# Redesigning a minibinder against a response regulator receiver protein

A loop proline, its ring offering a rigid nonpolar surface, marked the binding site on a response regulator receiver protein from Ktedonobacteraceae. The starting design, an 81-residue minibinder, laid its N-terminal tail against that ring.

Target sequence: MIALVQDNNDLAYVLEKFLEMEHIDATSFPSMLHFNLQRSQGYEMLVVSSDSIIKVGLPLEMLLGSPIPTIVTTAYDEVADWCSEHDISCLLLPFTLHRFLKFLHHNQVQALQA

Starting binder sequence: MRRLNEEEIDELIEDVKRIAREYAGAPDERKKELIRLLVFAVQKDDKDPEIIRRVAKVLGISEEELRRDLEERAKEYYENQ

Predicted structure:
Amino acid sequence: MIALVQDNNDLAYVLEKFLEMEHIDATSFPSMLHFNLQRSQGYEMLVVSSDSIIKVGLPLEMLLGSPIPTIVTTAYDEVADWCSEHDISCLLLPFTLHRFLKFLHHNQVQALQA
Amino acid sequence: MRRLNEEEIDELIEDVKRIAREYAGAPDERKKELIRLLVFAVQKDDKDPEIIRRVAKVLGISEEELRRDLEERAKEYYENQ
């Protein structure tokens, strides 16, 4: 089960429908605050937009040391650079659904081998 | 914000075609909505003429109709920010 936390409702909807087409279980959360309340449910991966963290007043540093494999999506080069510096997987917009799926699969494999 | 290169545009068009095939039995409006959302979500404010031409061809609508729909969607998105 993948947790989706996206500030862009259009992207969230498209990603949900694409994952459904791939037969991948996913649950969307309105904000990072809502996801944190459900963190104990045992999600195998978090796909979170940087704005869904920043816009609710949370620091990106909360992602450091997270036990859940995490992919950040962002429109900001500065956020992508920050993620790279801290070894956090990041997809910089724009990206295709093919690239998203490939990236998702790669990161699930990498998390198991870490 | 970077622009999609030729390979990425080809990938995007294949995404659009895949959605169109998967939803072949669905009402045309639902299929068109998903395709428009995909293009808007991954293209952002860049209205690449090649993407517009190829997506409009997949949808069976004019390029001008597609541009108008995407502009309306972008306005709604920014108004709700």
């Amino acid at each position: 089960m993948i947790a989706l936390v996206q500030d862009n409702n259009d992207l969230a909807y498209v990603l949900e429908k694409f994952l459904e087409m791939e037969h991948i279980d996913a649950t969307s959360f309105p904000s990072m605050l809502h996801f944190n309340l459900q963190r104990s449910q045992g999600y195998e991966m978090l796909v979170v937009s940087s704005d869904s963290i920043i816009k609710v007043g949370l620091p990106l540093e909360m992602l450091l040391g997270s036990p859940i494999p995490t992919i950040v999506t962002t429109a900001y080069d500065e956020v992508a650079d920050w993620c790279s510096e801290h070894d956090i997987s990041c997809l910089l917009l724009p990206f295709t659904l093919h690239r998203f799926l490939k990236f998702l699969h790669h990161n699930q494999v990498q998390a198991l081998q870490a | 914000m970077r622009r999609l290169n030729e390979e990425e545009i080809d990938e995007l068009i294949e995404d659009v075609k895949r959605i169109a095939r998967e939803y072949a039995g669905a009402p045309d409006e639902r299929k068109k909505e998903l395709i428009r959302l995909l293009v808007f979500a991954v293209q952002k404010d860049d209205k690449d003429p090649e993407i517009i031409r190829r997506v409009a061809k997949v949808l069976g609508i004019s390029e001008e109709e597609l541009r108008r729909d995407l502009e309306e969607r972008a306005k709604e998105y920014y108004e709700n920010q």

Beyond this proline, Pro94, the binder's first helix ran past target Arg99, Thr96 and Leu97 to Met21. Its second helix covered target Leu11, Tyr13 and Val14, and its fourth reached target Asn8 and Asp10. All structures and binding effects here were predicted by a model, and experiments might show otherwise. Each mutant was made from the best design so far, the incumbent, and compared with it.

1. With Arg18Tyr and Glu22Lys, both in helix 1, predicted affinity rose. The arginine had touched target Met21 and formed a salt bridge with target Glu22; the tyrosine hydrogen-bonded to that glutamate and packed against target Phe18. Binder position 22 stayed on target Met21, while binder Arg2 lost a hydrogen bond to the target's Pro94 backbone. Aromatic packing may have helped, but neither mutation was tested alone. Both were carried forward.

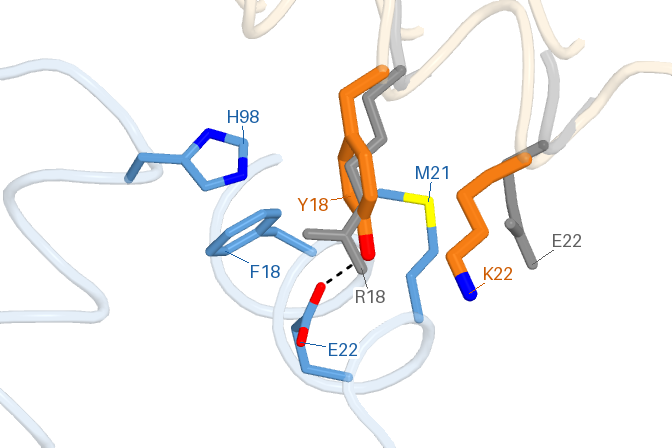
Arg18Tyr and Glu22Lys beside target Phe18, Met21, Glu22 and His98, with old side chains gray, new ones orange and target residues blue. Each close-up shows one of several predicted models, with close polar atoms joined by dashes; the text follows the consensus of the predictions, so the two can differ.

2. Met1Thr and Arg73Val sent computed binding sharply down. The tail's methionine had rested on target Leu93 and Pro94, and the arginine in helix 4 had paired with target Asp10. The mutant could not be placed reliably, perhaps because threonine offered less nonpolar surface and valine no charge. The incumbent stayed.

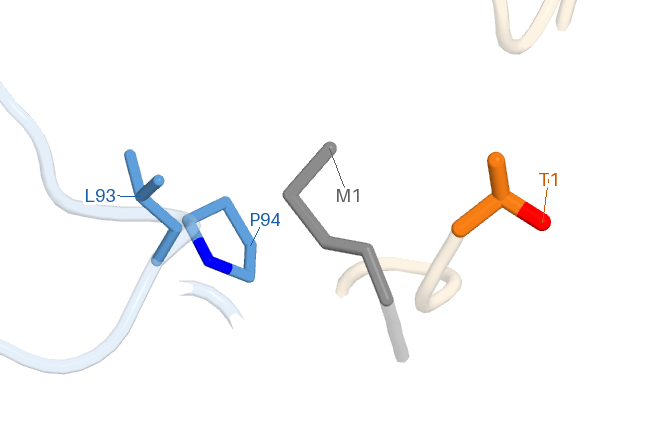
Met1Thr with target Leu93 and Pro94.

3. Leu12Glu and Leu38Ile were predicted to be strongly deleterious and were discarded. Binder position 12, in helix 1, only grazed target Thr96 before and after. In helix 2, Leu38 had packed against target Val14 and Leu97, whereas isoleucine held no consistent contact. Branching nearer the backbone may have spoiled the fit, although the new charge at position 12 could also have mattered.

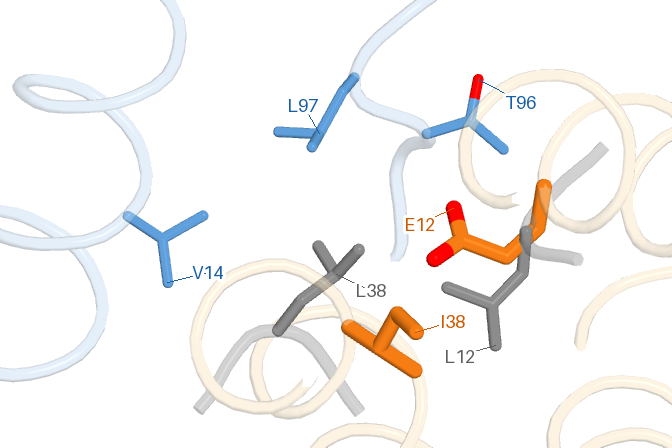
Leu38Ile and Leu12Glu with target Val14, Thr96 and Leu97.

4. After Leu4Ile and Tyr77Trp, predicted affinity fell, and neither was kept. In the tail, isoleucine only brushed target Pro94, where leucine had packed. In helix 4, tryptophan skimmed target Asn8 and Asp10 in place of the tyrosine's firmer contact with Asn8. Two chemically conservative mutations had each loosened a contact.

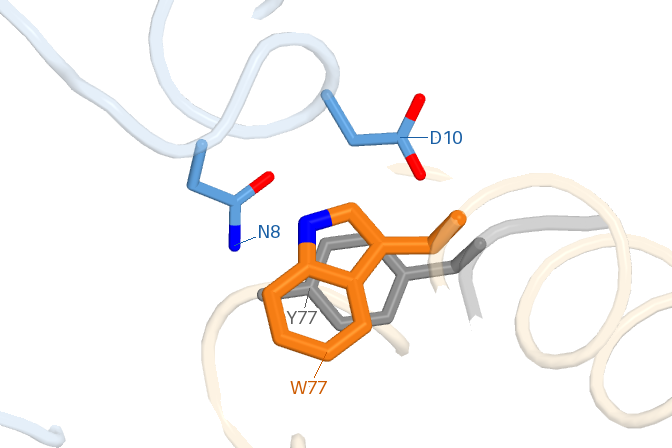
Tyr77Trp near target Asn8 and Asp10.

5. Arg30Gln and Leu37Glu, in helix 2, made predicted affinity fall steeply and were dropped. Binder Arg30 had lacked a stable partner, but Leu37 had lain against target Asp10 and Tyr13. A glutamate there would plausibly repel the aspartate, though the mutant gave no dependable complex in which to check this.

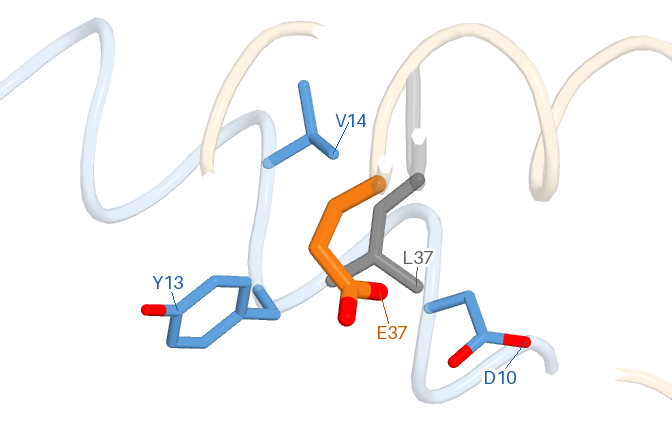
Leu37Glu with target Asp10, Tyr13 and Val14.

6. Leu37Ala was predicted to be beneficial and joined the incumbent. Alanine retained the contact with target Asp10 but gave up Tyr13. Elsewhere, binder Tyr77 gained a hydrogen bond to target Asp7, and binder Glu11 stopped packing against target Arg99. A small nonpolar side chain may have let helix 2 settle more comfortably.

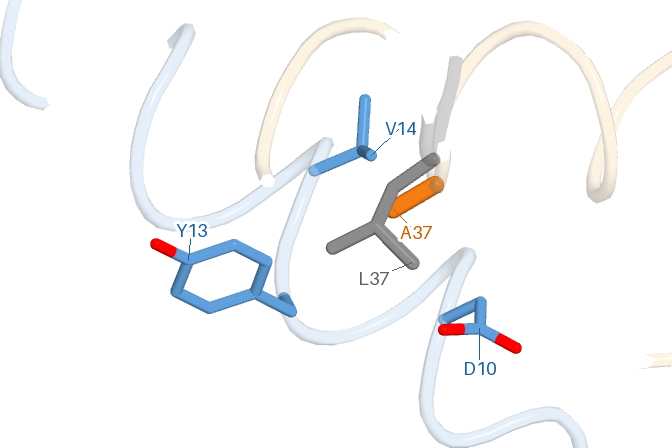
Leu37Ala with target Asp10, Tyr13 and Val14.

7. With Glu11Trp, Asp15Ser, Ile19Tyr and Tyr77Thr together, computed binding went far down, and the incumbent stood. Binder Glu11 had bonded to target Thr96 and Arg99, Asp15 to the target's Leu97 backbone and His98, and Tyr77 to target Asp7; binder Ile19 had made only glancing contacts. No trustworthy binding mode emerged. Disruption of these polar links was a likely cause, but no single mutation could be blamed.

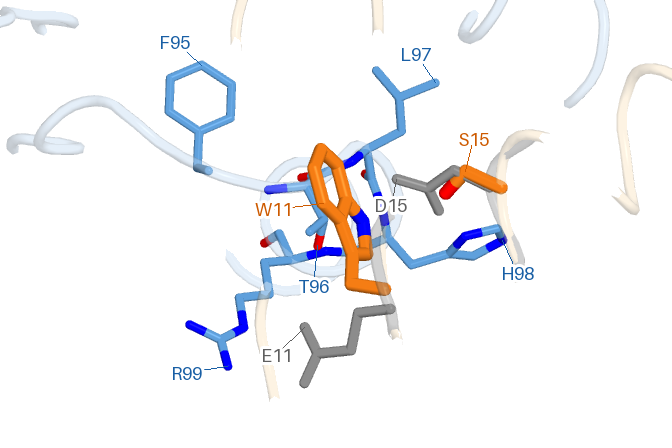
Glu11Trp and Asp15Ser, laid onto the earlier design's pose, with target Thr96, Leu97, His98 and Arg99.

8. Val42Asn lowered predicted affinity and was set aside. The valine, in helix 2, had scarcely reached target Pro94 and Phe95, while asparagine packed against the proline and hydrogen-bonded to the Phe95 backbone. These added contacts did not explain the decline. Possibly, stripping water from an amide on this nonpolar patch cost more than the bond repaid.

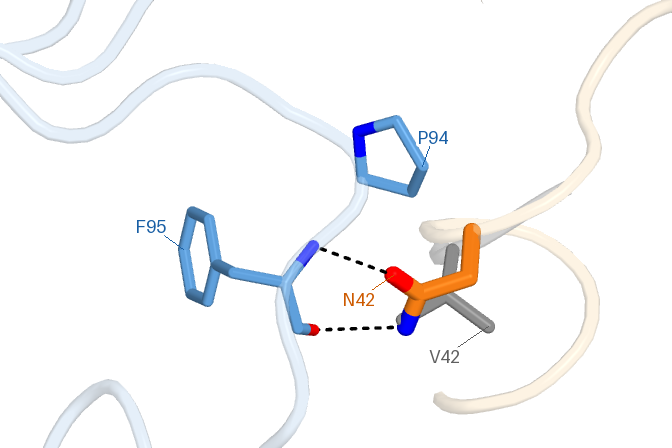
Val42Asn beside target Pro94 and Phe95.

9. Glu8Lys alone was predicted to be severely deleterious. The glutamate in helix 1 had formed a salt bridge with target Arg99, and with lysine the binder's position became uncertain. This isolated charge reversal suggested that attraction had given way to repulsion. The glutamate was retained.

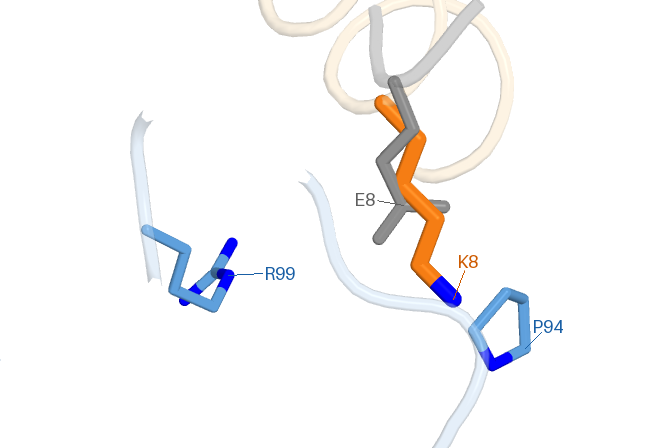
Glu8Lys with target Pro94 and Arg99.

10. For Glu8Gln with Leu38Phe, computed binding went down heavily, and both were rejected. Glutamine removed the charge facing target Arg99, and phenylalanine may have been too bulky for the leucine's place against target Val14 and Leu97. The complex was too uncertain to support either explanation over the other.

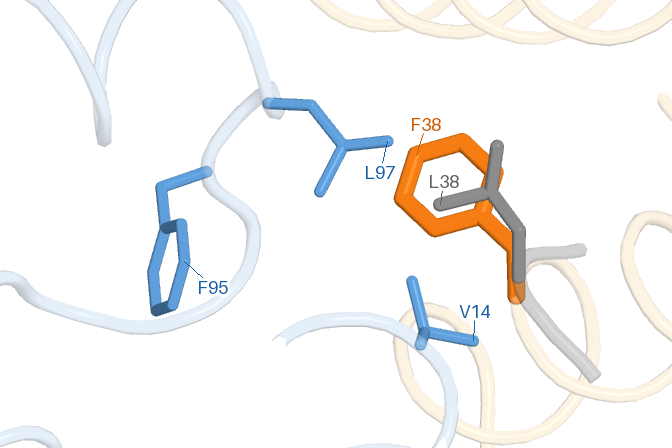
Leu38Phe with target Val14, Phe95 and Leu97.

11. Pairing Glu8Lys with Leu34Ile brought a large fall in predicted affinity, leaving the incumbent unchanged. Binder Leu34, in helix 2, had packed against target Tyr13, Val14 and Lys17; the mutant had no reliable bound arrangement. Because Glu8Lys had done the same by itself, little could be learned about the isoleucine.

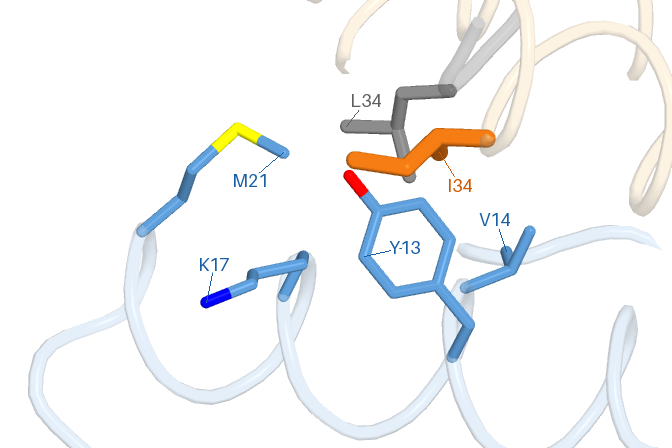
Leu34Ile, laid onto the earlier design's pose, with target Tyr13, Val14, Lys17 and Met21.

12. Glu8Leu, Glu11Asp, Glu33Ala and Arg73Tyr were predicted to be highly deleterious and were not adopted. Binder positions 8 and 11 lost their salt bridges to target Arg99, and position 73 traded its bridge to target Asp10 for packing against Tyr13. The binder shifted, and its Met1 and Arg2 left the proline loop. Neither removing binder Glu33 from beside target Asp10 nor new contacts, including a bridge from binder Lys22 to target Glu22, compensated.

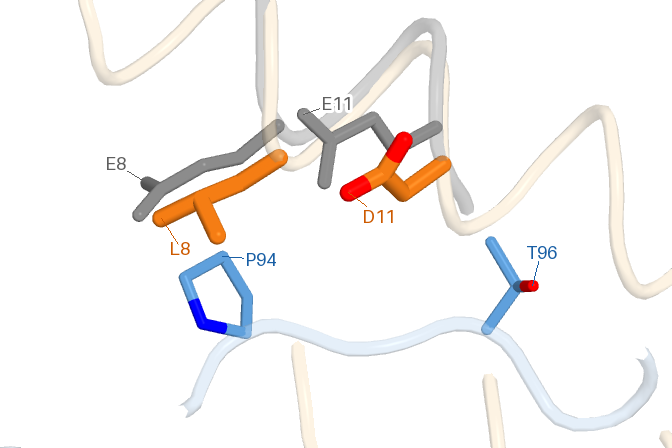
Glu11Asp and Glu8Leu with target Pro94 and Thr96, the old binder laid onto the new pose.

13. With Leu4Met and Tyr23Met, computed binding went up, giving a new incumbent. Each methionine kept its predecessor's partner: target Pro94 for position 4 in the tail, and target Met21 for position 23 in helix 1. Binder Ile19 also came to rest on that target methionine. Flexible nonpolar chains may have fitted these surfaces better, though their separate contributions were unknown.

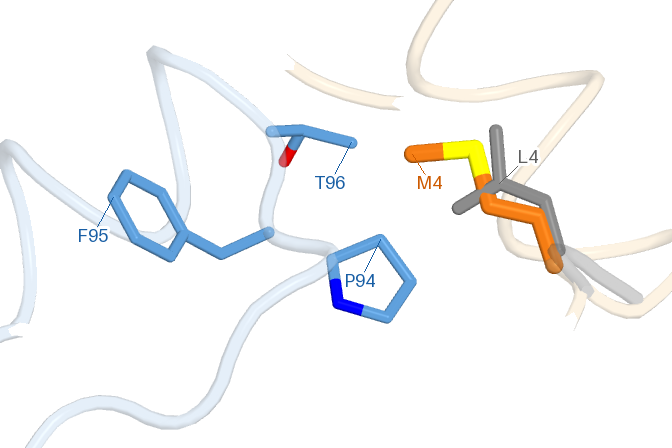
Leu4Met with target Pro94, Phe95 and Thr96.

14. Asp28Glu was predicted to be roughly neutral. Neither acid at this helix 2 position made lasting contact with the target, so an extra methylene presumably had little to influence. The incumbent kept its aspartate.

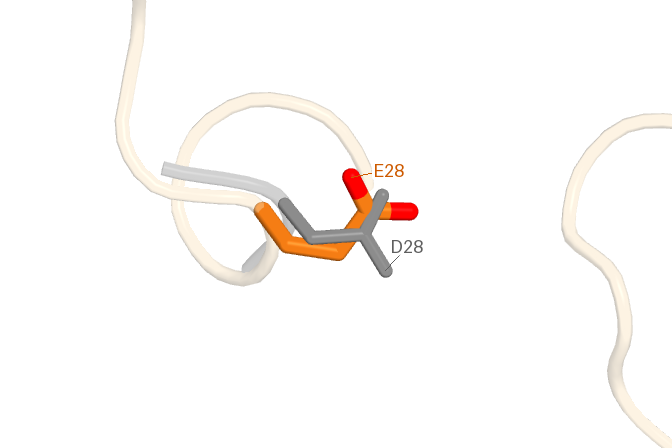
Asp28Glu, with no target residue close enough to be drawn.

15. Met1Phe, Glu8Arg, Glu11Ile and Tyr77Phe drove computed binding far down and were abandoned. The mutations removed both acids paired with target Arg99, put a positive charge opposite it, and deleted the hydroxyl that had bonded to target Asp7. They also replaced the methionine lying on target Leu93 and Pro94. No convincing complex resulted, consistent with the earlier charge reversal at binder position 8.

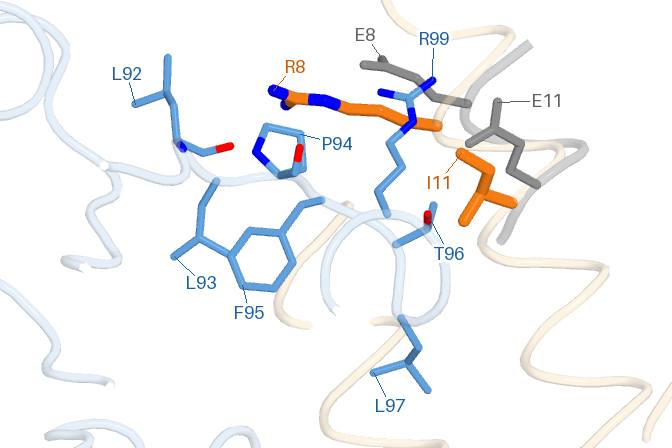
Glu11Ile and Glu8Arg, laid onto the earlier design's pose, with target Pro94, Thr96 and Arg99.

16. With Glu6Gln, Glu33Asp, Val42Met and Lys44Met, predicted affinity rose, and all were carried forward. Binder Met42 packed across target Leu93, Pro94 and Phe95, a patch the valine had hardly reached. Binder Gln6 had no stable partner, while Asp33 and Met44 merely brushed target Tyr13 and Asn8, respectively. Binder Asp15 added packing against target Thr96, as did Ala37 against target Tyr13. The longer nonpolar reach at position 42 was the likeliest contributor, but it was not isolated.

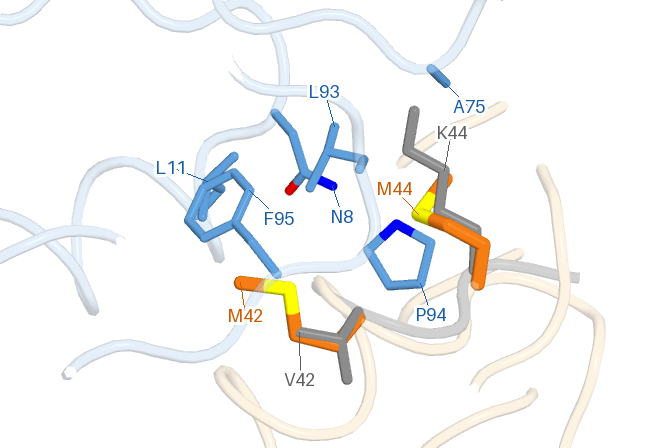
Val42Met and Lys44Met with target Asn8, Leu93, Pro94 and Phe95.

17. Tyr18Arg, Met42Gln, Met44Val and Tyr77Phe caused a steep fall in predicted affinity, so the incumbent remained. Arginine lost the tyrosine's hydrogen bond to target Glu22 and its packing against target Phe18 and His98. Glutamine, like asparagine earlier, bonded to the target's Phe95 backbone, but it gave up Leu93 and Pro94. Phenylalanine could not bond to target Asp7, and valine found no regular partner. The salt bridges to target Arg99 and binder Asp15's bond to target His98 also vanished, showing effects beyond the mutated positions.

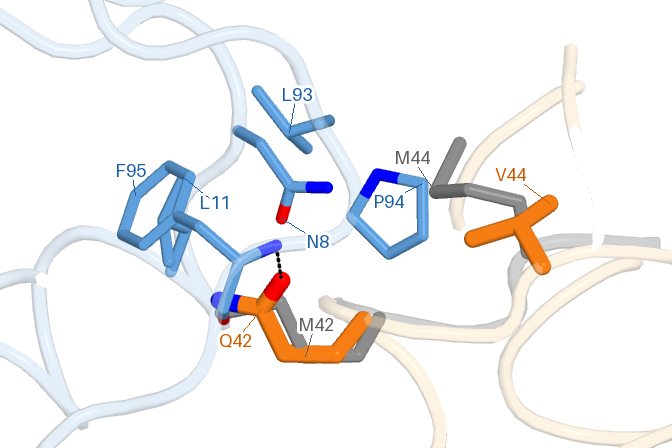
Met42Gln and Met44Val with target Asn8, Leu93, Pro94 and Phe95.

18. Asp33Tyr, Ala37Ser, Phe40Tyr and Gln81Val were predicted to be deleterious and were not kept. In helix 2, Tyr33 packed against target Tyr13, Ser37 hydrogen-bonded to target Asp10, and Tyr40 stayed on that aspartate, now joined by binder Ala41. At the binder's C-terminus, valine lost the glutamine's hydrogen bond to target Lys55. That loss, or the cost of burying hydroxyls, may have outweighed the new contacts.

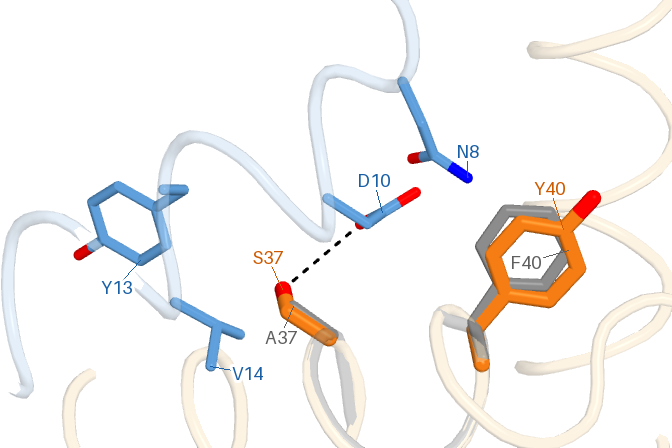
Ala37Ser and Phe40Tyr with target Asn8, Asp10, Tyr13 and Val14.

The best design overall was mutant 16, whose predicted binding was far better than that of the starting design. It carried Leu4Met, Glu6Gln, Arg18Tyr, Glu22Lys, Tyr23Met, Glu33Asp, Leu37Ala, Val42Met and Lys44Met.

Final binder sequence: MRRMNQEEIDELIEDVKYIARKMAGAPDERKKDLIRALVFAMQMDDKDPEIIRRVAKVLGISEEELRRDLEERAKEYYENQ

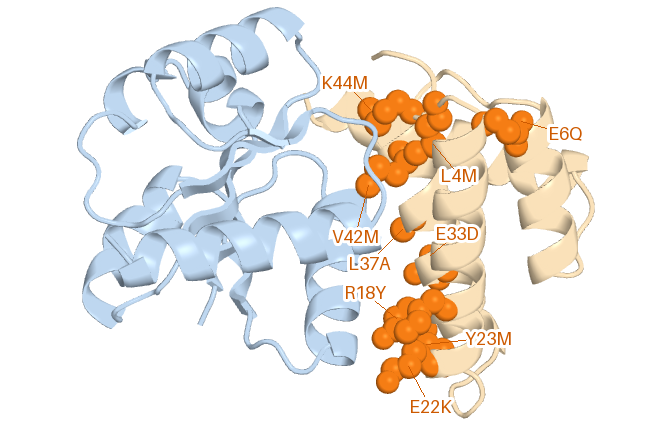
The final complex, with the target pale blue, the binder pale orange and side chains that differ from the start as orange spheres.

The predictions favored a binder that matched this target's polar groups. The clearest case was glutamate at binder position 8, opposite target Arg99, accompanied by Glu11. The best design also held Asp15 against the target's Leu97 backbone and His98, Arg73 against target Asp10, Tyr77 against target Asp7 and Gln81 against target Lys55, although these were changed only in combination.

On the nonpolar surfaces, the predictions favored methionines at binder positions 1, 4 and 42 around target Pro94, leucines at 34 and 38 over target Val14, and a small alanine at 37. Tyrosine at binder position 18 served both target Phe18 and Glu22, while binder Ile19, Lys22 and Met23 covered target Met21. Of these choices, only the alanine showed its predicted benefit in isolation.

The predictions argued against a positive charge at binder position 8 and an amide at 42. Less certainly, they disfavored an acid at 37, isoleucine or phenylalanine at 38, and any exchange of the established salt bridges for extra packing.